# Editing a minibinder against Vibrio flavodoxin

The target is flavodoxin from Vibrio.

Target sequence: MSNQNEEHQALIERKNQWLYSQVDVKYPTKESLAGRKLYKHFQSNKTYSTVSVDDSFSSNVVDELFIVDFHRLTICFATLYSNHWDDKESQSLIIEFLTQIILEPDFPIIIGFKNGEPIGCALGTICDREILISDIYLLNDEKGSYLNFVQQIVNFTDNNFDVDKYIIEHHESHLITS

Starting binder sequence: QFNRRFRRILRILSDEFEDDFEKADFIREMIRELEEEGEDGEELEELKEAFKEIMRKILREFLRALEQ

In silico complex, binder last:
């Protein structure tokens, strides 16, 4: 049992409350509700770490990080993240859920582009000068590339948001430390 | 293959549904204005539902194209 999960619980609950509420509407589709159920199950495999800004960092994975400001790119985020599932049915349900997001400034969606192609994504959750960076996906990921992508996002968010603490939500397999 | 097919489909849908994406983004601005004013009534709920109906319409065509 990780003490870090208890330490970051307020930000994790803020993200989950906001995200899960996107389908708490008068007429949700059954696909979006099923997608939320799949997402909740996937969340049980997450671990958390803190990362500091690294001003000397030079191992960029993407050419550009972009804060999503229009909703056709929400489809891009949802499709990238759906690649965590292997089957097309689960991928479609996750896309149904995540495209219900109404963009809000405290919950920025970030997409990374390389050679004009979207190859990675993340979601931010901002509260009290802290940010949780979660829902990370990177195409053709090796462990070194993933950690460099995380550092690139941390440095990017430092330049774009008024925050000074960075909590990273990882899928369990990406962070194994002794 | 994912990025090439995804990009092609999204480009086609962006052209076909350009007005719908613009409406969705405009409704989101209206939602933000009401939320900044502290509104939480029926008008806000109606705007959120209208937004999601537009996105569901576009998404159905996107998912259909992915299955092709």
């Amino acid at each position: 049992m990780s003490n870090q999960n208890e330490e970051h619980q307020a930000l994790i609950e803020r993200k989950n409350q906001w995200l899960y509420s996107q389908v708490d509407v008068k007429y949700p589709t059954k696909e979006s509700l099923a997608g939320r159920k799949l997402y909740k199950h996937f969340q049980s495999n997450k671990t958390y770490s803190t990362v500091s800004v690294d001003d000397s960092f030079s191992s960029n994975v993407v050419d550009e990080l972009f804060i999503v400001d229009f909703h056709r790119l929400t489809i891009c985020f949802a499709t990238l993240y759906s690649n965590h599932w292997d089957d097309k049915e689960s991928q479609s349900l996750i896309i149904e859920f995540l495209t219900q997001i109404i963009l809000e400034p405290d919950f920025p969606i970030i997409i990374g582009f390389k050679n004009g192609e979207p190859i990675g994504c993340a979601l931010g959750t901002i509260c009290d000068r802290e940010i949780l960076i979660s829902d990370i996906y990177l195409l053709n990921d090796e462990k070194g590339s993933y950690l460099n992508f995380v550092q690139q996002i941390v440095n990017f968010t430092d330049n774009n948001f008024d925050v000074d603490k960075y909590i990273i939500e990882h899928h369990e397999s990406h962070l194994i430390t002794s | 293959q994912f990025n090439r097919r995804f990009r092609r489909i999204l480009r086609i849908l962006s052209d076909e549904f350009e007005d719908d994406f613009e409406k969705a983004d405009f409704i989101r601005e209206m939602i933000r204005e009401l939320e900044e004013e502290g509104e939480d009534g029926e008008e806000l709920e109606e705007l959120k539902e209208a937004f999601k109906e537009i996105m569901r319409k576009i998404l159905r065509e996107f998912l259909r194209a992915l299955e092709q």

All structures and binding effects here were computed, and none has been tested experimentally.

## Trial 1: F6V and F21Y

The binder edits F6V and F21Y, both in helix 1, sharply reduced predicted binding relative to the parent, the best design so far. F6 had rested on target C76, T79 and P118, whereas valine found no stable partner. Y21 kept phenylalanine's contacts with target H71, R72 and I75. The missing ring at position 6 was the likelier cause, although the edits were not separated.

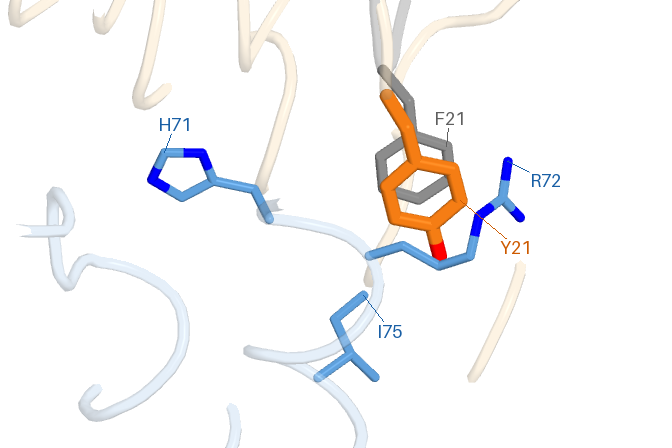
F21Y beside target H71, R72 and I75, with the old side chain gray, the new one orange and target residues blue. These views use one predicted model apiece and draw its polar contacts as dashes; the description keeps to bonds found in a majority of the models.

## Trial 2: S14E, R28Q and M55L

With S14E, R28Q and M55L, computed binding went down steeply. E14 gained a salt bridge to target R72. Q28 kept a hydrogen bond to the target's L103 backbone but left H71 and I102, and L55, in helix 2, no longer reached target I75. Binder D25 also lost its bond to the H71 side chain, so disruption around that histidine may have outweighed the new charge pair.

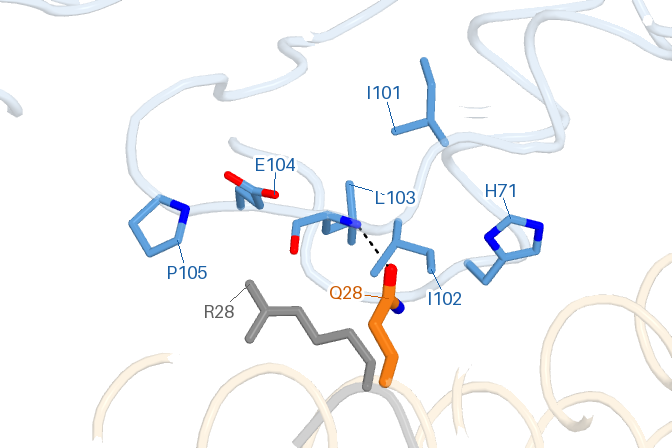
R28Q near target H71, I102 and L103.

## Trial 3: N3E and F21L

Predicted binding was greatly reduced by N3E and F21L. N3 had touched target E117 and hydrogen-bonded to the P118 backbone. Glutamate did neither, perhaps repelled by E117. Leucine at 21 retained only target R72, apparently too small to span H71 and I75 as the ring had.

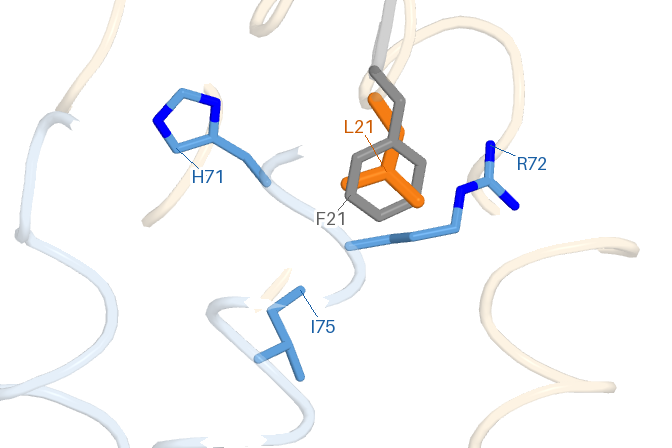
F21L with target H71, R72 and I75.

## Trial 4: N3Y, D25P and E49H

Combining N3Y, D25P and E49H sent computed binding far down, and the binder could not be placed reliably. D25 had hydrogen-bonded to both the backbone and side chain of target H71. Proline cannot replace those bonds and tends to break helices, making it the leading suspect, though new contacts could not be assessed.

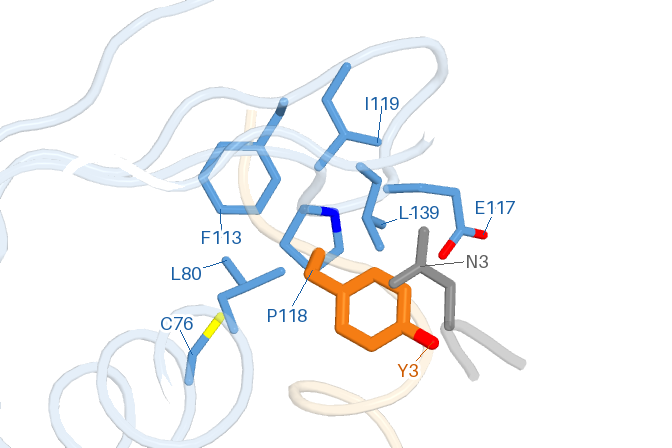
N3Y overlaid on the parent's pose, near target E117, P118, I119 and L139.

## Trial 5: E35A, K52L and R60M

E35A, K52L and R60M produced a large drop in computed binding. Alanine removed a negative charge near target E104, and position 60 had no lasting contact before or after. K52, however, had hydrogen-bonded to the target backbone at Q22 and Q100. Leucine touched target V25 and Q100 but has no side-chain donor, which probably contributed to the drop.

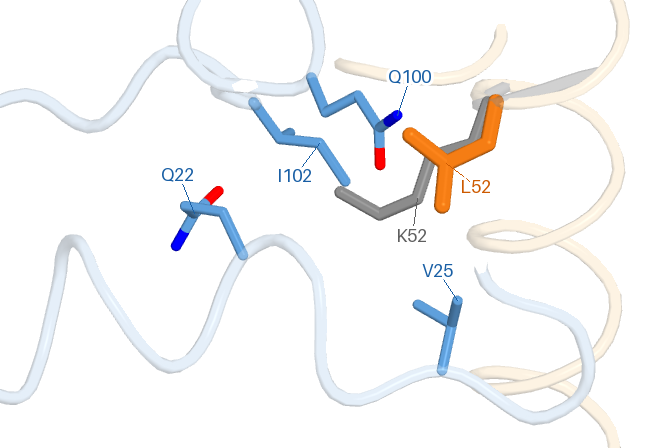
K52L among target Q22, V25, Q100 and I102.

## Trial 6: I31K, E35K and R60E

After I31K, E35K and R60E, predicted binding was severely reduced, with no dependable binding geometry. I31 had lain against target I102, and E35 near the like-charged E104. Lysines might have been expected to suit that acid, while E60 may have been repelled by acids elsewhere on the target. The contacts could not settle the cause.

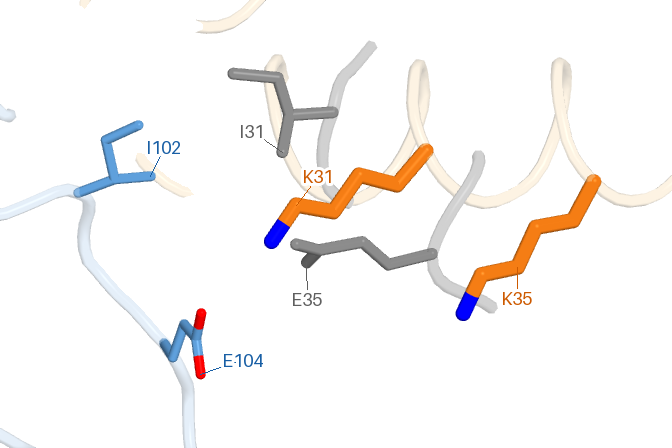
I31K and E35K near target I102 and E104.

## Trial 7: F2M and K52R

Computed binding went down with F2M and K52R. F2 had covered target T79, L80 and L139, but methionine only grazed N83. R52 kept the bond to the target's Q22 backbone while losing Q100 and I102. Both substitutions were chemically conservative, so side-chain shape may have mattered as well as polarity.

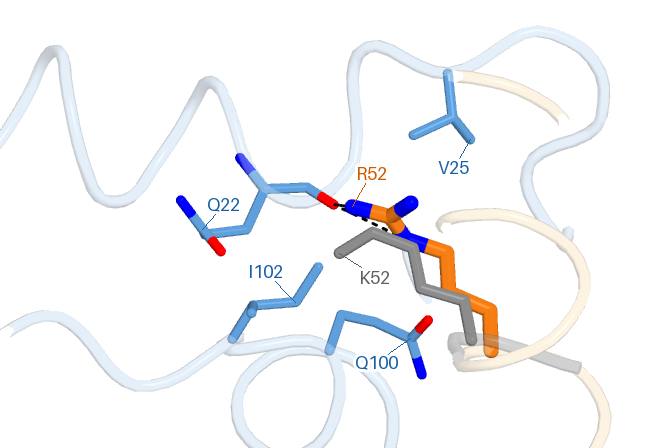
R52 in place of K52, with target Q22, V25, Q100 and I102.

## Trial 8: D25V and R28L

The pair D25V and R28L cut predicted binding heavily and left the binder's placement uncertain. The original side chains had hydrogen-bonded to target H71 and the L103 backbone, respectively. Neither hydrophobic replacement can do so, which plausibly removed the polar anchoring of this stretch of helix 1.

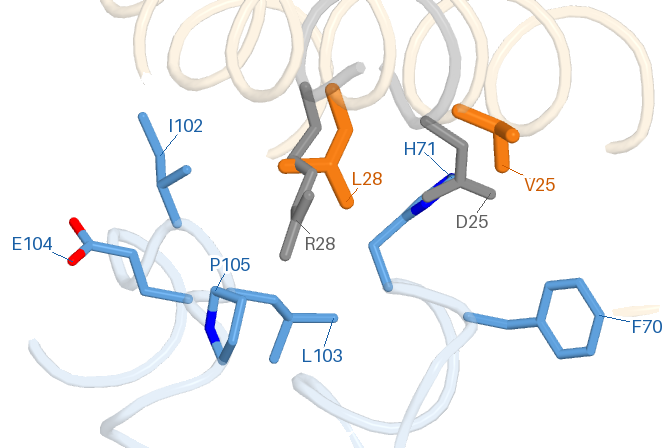
D25V and R28L near target F70, H71, I102 and L103.

## Trial 9: L59K and R60Y

With L59K and R60Y in helix 2, computed binding went down a long way. K59 kept leucine's contacts with target I95, E96 and T99 and added a salt bridge to E96, while Y60 found no regular partner. Binder R56 lost its bond to the target's Y27 backbone. Burying a charge against I95 may have cost more than the bridge returned.

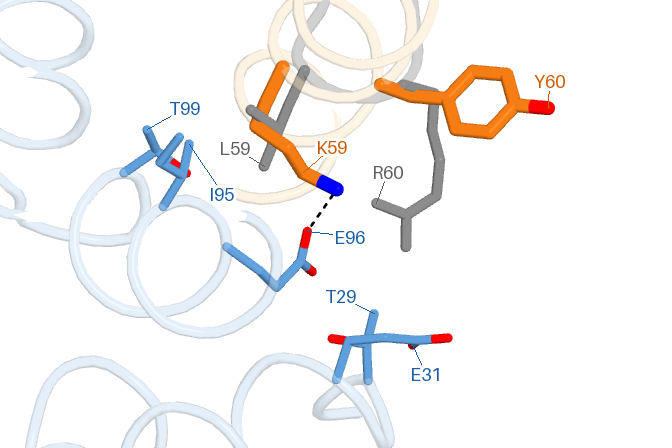
L59K and R60Y with target E31, I95, E96 and T99.

## Trial 10: E49Q, R56I and L59A

Predicted binding was improved by E49Q, R56I and L59A. E49 had only brushed the target's V25–Y27 loop. Glutamine settled against V25 and Y27 and hydrogen-bonded to the K26 and Y27 backbone, which suits an amide that can both donate and accept. I56 traded target Y27 and T29 for E96 and Q100, and A59 touched only T99.

Binder M55 and I58 also gained target contacts, suggesting that smaller side chains let helix 2 sit closer. No edit could be credited alone, and all three were carried into the new parent.

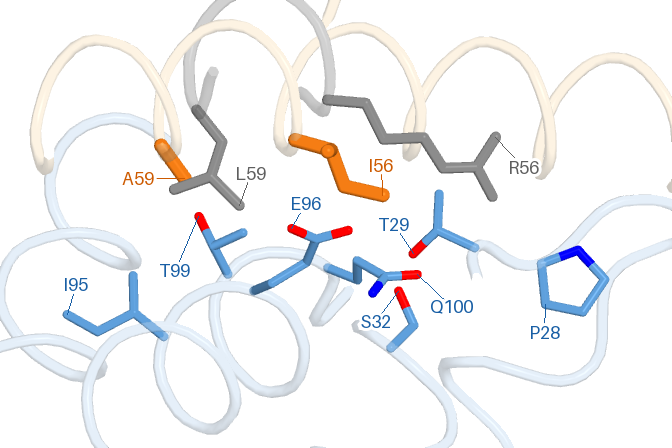
R56I and L59A facing target T29, I95, E96, T99 and Q100.

## Trial 11: F62W and L63F

F62W and L63F left predicted binding essentially unchanged, and the parent was retained. W62 stayed on target I75 and hydrogen-bonded to T79. F63 added target K88 and Q91 to leucine's S92 and I95, while binder M55 lost target T99. This end of helix 2 seemed to have room for larger rings without benefiting from them.

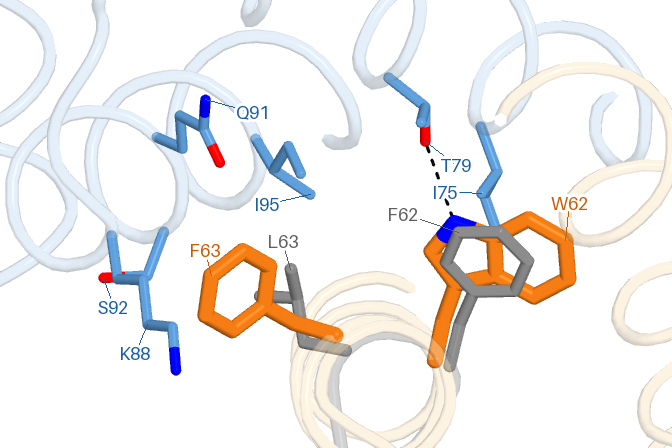
F62W and L63F with target I75, T79, K88, Q91, S92 and I95.

## Trial 12: R28S and I56H

Computed binding went up with R28S and I56H. Serine gave up arginine's bond to the target's L103 backbone and only skimmed H71 and I102, showing that bond was dispensable here. Binder R32 now reached target P105. H56 lay against target T29 and hydrogen-bonded to E96, plausibly a better match for that acid than isoleucine. Their shares of the gain were unresolved, and both edits joined the parent.

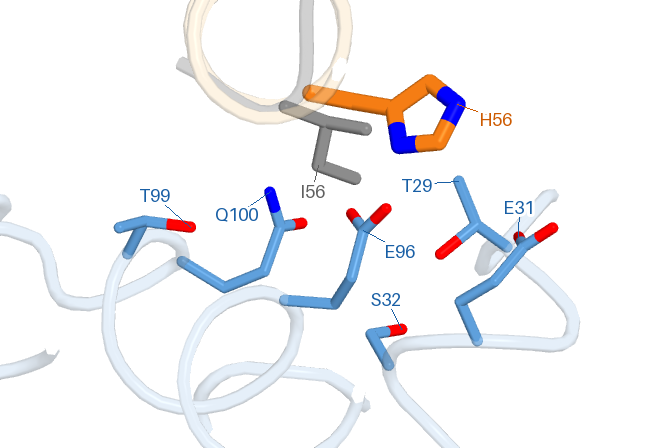
I56H near target T29, E96 and Q100.

## Trial 13: F6Y and R7A

Predicted binding was about the same after F6Y and R7A, so neither was adopted. Y6 kept target C76, T79 and P118 but left I75, which binder L10 picked up. Alanine gave up R7's salt bridge to target E117. Unless the effects cancelled, the ring at 6 mattered more than this charge pair.

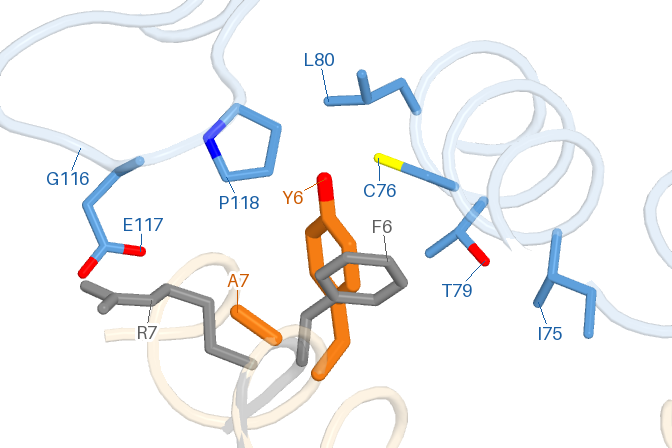
F6Y and R7A beside target C76, T79, E117 and P118.

## Trial 14: F21L, I31K and E35D

F21L, I31K and E35D together reduced predicted binding. K31 touched target I102 and formed a salt bridge to E104, while D35 kept a negative charge near that same acid. Leucine at 21 again lost target H71 and I75, strengthening the case for a ring there. Binder R60 also lost a salt bridge that it made to target E96 in the parent.

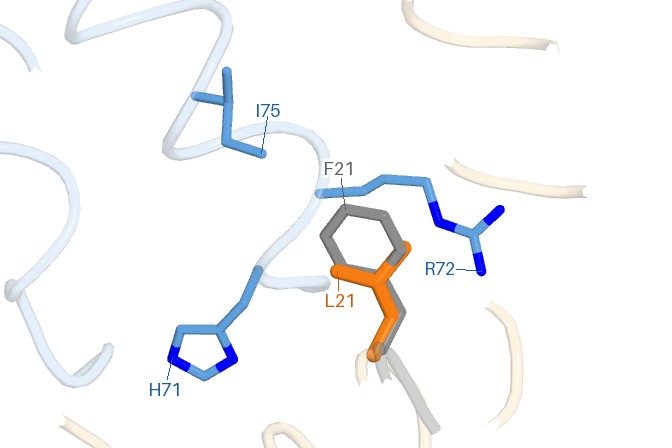
L21 replacing F21 at target H71, R72 and I75.

## Trial 15: D25Y and R32W

Under D25Y and R32W, computed binding went down. Tyrosine still lay on target F70 but lost aspartate's hydrogen bonds to H71, and W32 did not keep arginine's contact with target P105. Added aromatic bulk apparently could not stand in for the polar fit at H71.

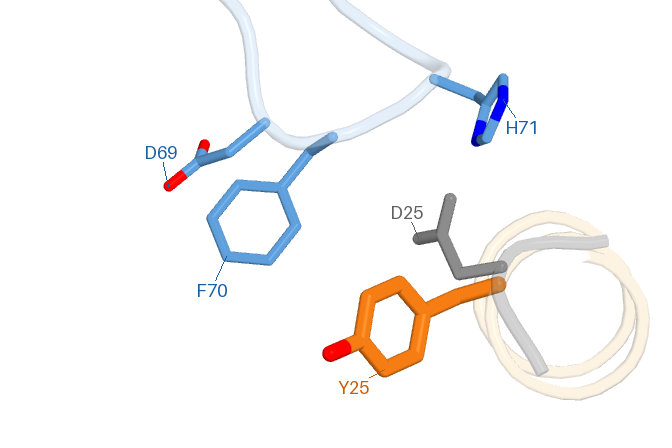
D25Y with target D69, F70 and H71.

## Trial 16: N3Y, S28H and L63Q

The edits N3Y, S28H and L63Q lowered predicted binding. Y3 moved from target E117 to I119 and L139. H28 met target H71 and restored the L103 backbone bond, and Q63 hydrogen-bonded to target S92 and E96. Elsewhere, binder R32 left target P105 and binder F51 left I101. With so many gains, the contacts did not clearly explain the decline.

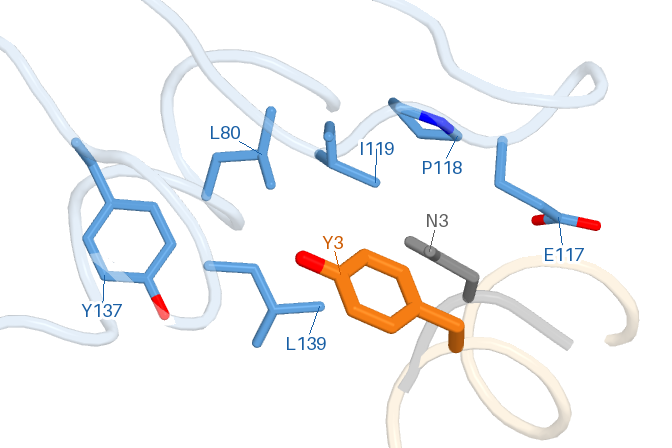
N3Y near target E117, I119 and L139.

## Trial 17: R4F and A59K

Computed binding went down when R4F and A59K were introduced. Position 4 had lacked a stable contact, and phenylalanine merely brushed target E117. K59 exchanged target T99 for I95 and a salt bridge to E96, while binder R60 lost its bridges to target E31 and E96. Lysine may simply have competed with its neighbor for the same acid.

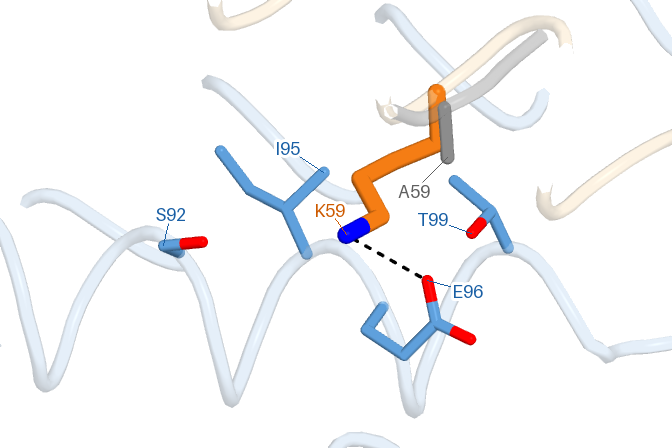
A59K with target I95, E96 and T99.

## Trial 18: S28W and L63F

Predicted binding was reduced with S28W and L63F. W28 spread over target D69, H71 and L103 and bonded to the L103 backbone, but binder F51 again lost target I101. F63 reached target K88 and Q91 and left E96. Since L63F had appeared in a neutral pair, bulk at 28 was the likelier problem, although that comparison involved a different parent.

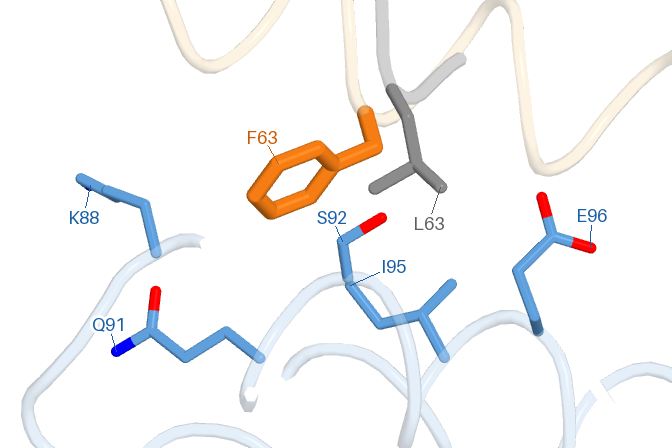
L63F among target K88, Q91, S92, I95 and E96.

## What this target wants from a binder

The best design came from trial 12 and carried R28S, E49Q, R56H and L59A relative to the start. Its interface was modelled with confidence, and its predicted binding was improved.

Final binder sequence: QFNRRFRRILRILSDEFEDDFEKADFISEMIRELEEEGEDGEELEELKQAFKEIMHKIAREFLRALEQ

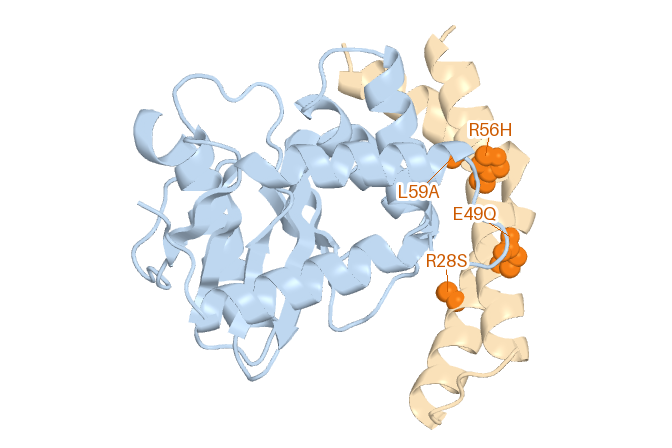
The final complex, with the target pale blue, the binder pale orange and side chains that differ from the start as orange spheres.

Because edits always came in groups, each positional preference is an inference. On helix 1, the predictions favor aromatic rings at 2, against target T79, L80 and L139, and at 6, against C76, T79 and P118, where tyrosine was also tolerated. They favor phenylalanine at 21 across target H71, R72 and I75, aspartate at 25 to hydrogen-bond with H71, and a small serine at 28.

On helix 2, they favor glutamine at 49 and lysine at 52 to bond with the target backbone, histidine at 56 beside target E96, and alanine at 59 against T99. Arginine at 60 pairs with target E31 and E96 in the model. Hydrophobic residues at 51, 55, 62 and 63 complete the face, with some room for larger rings at the last two.

The predictions argue against shrinking the aromatic anchors, replacing D25 or K52, or putting lysine at 59 or a ring at 28. They also caution against adding salt bridges at the expense of existing packing and hydrogen bonds, since new bridges to target R72, E96 and E104 all appeared in designs predicted to bind more weakly.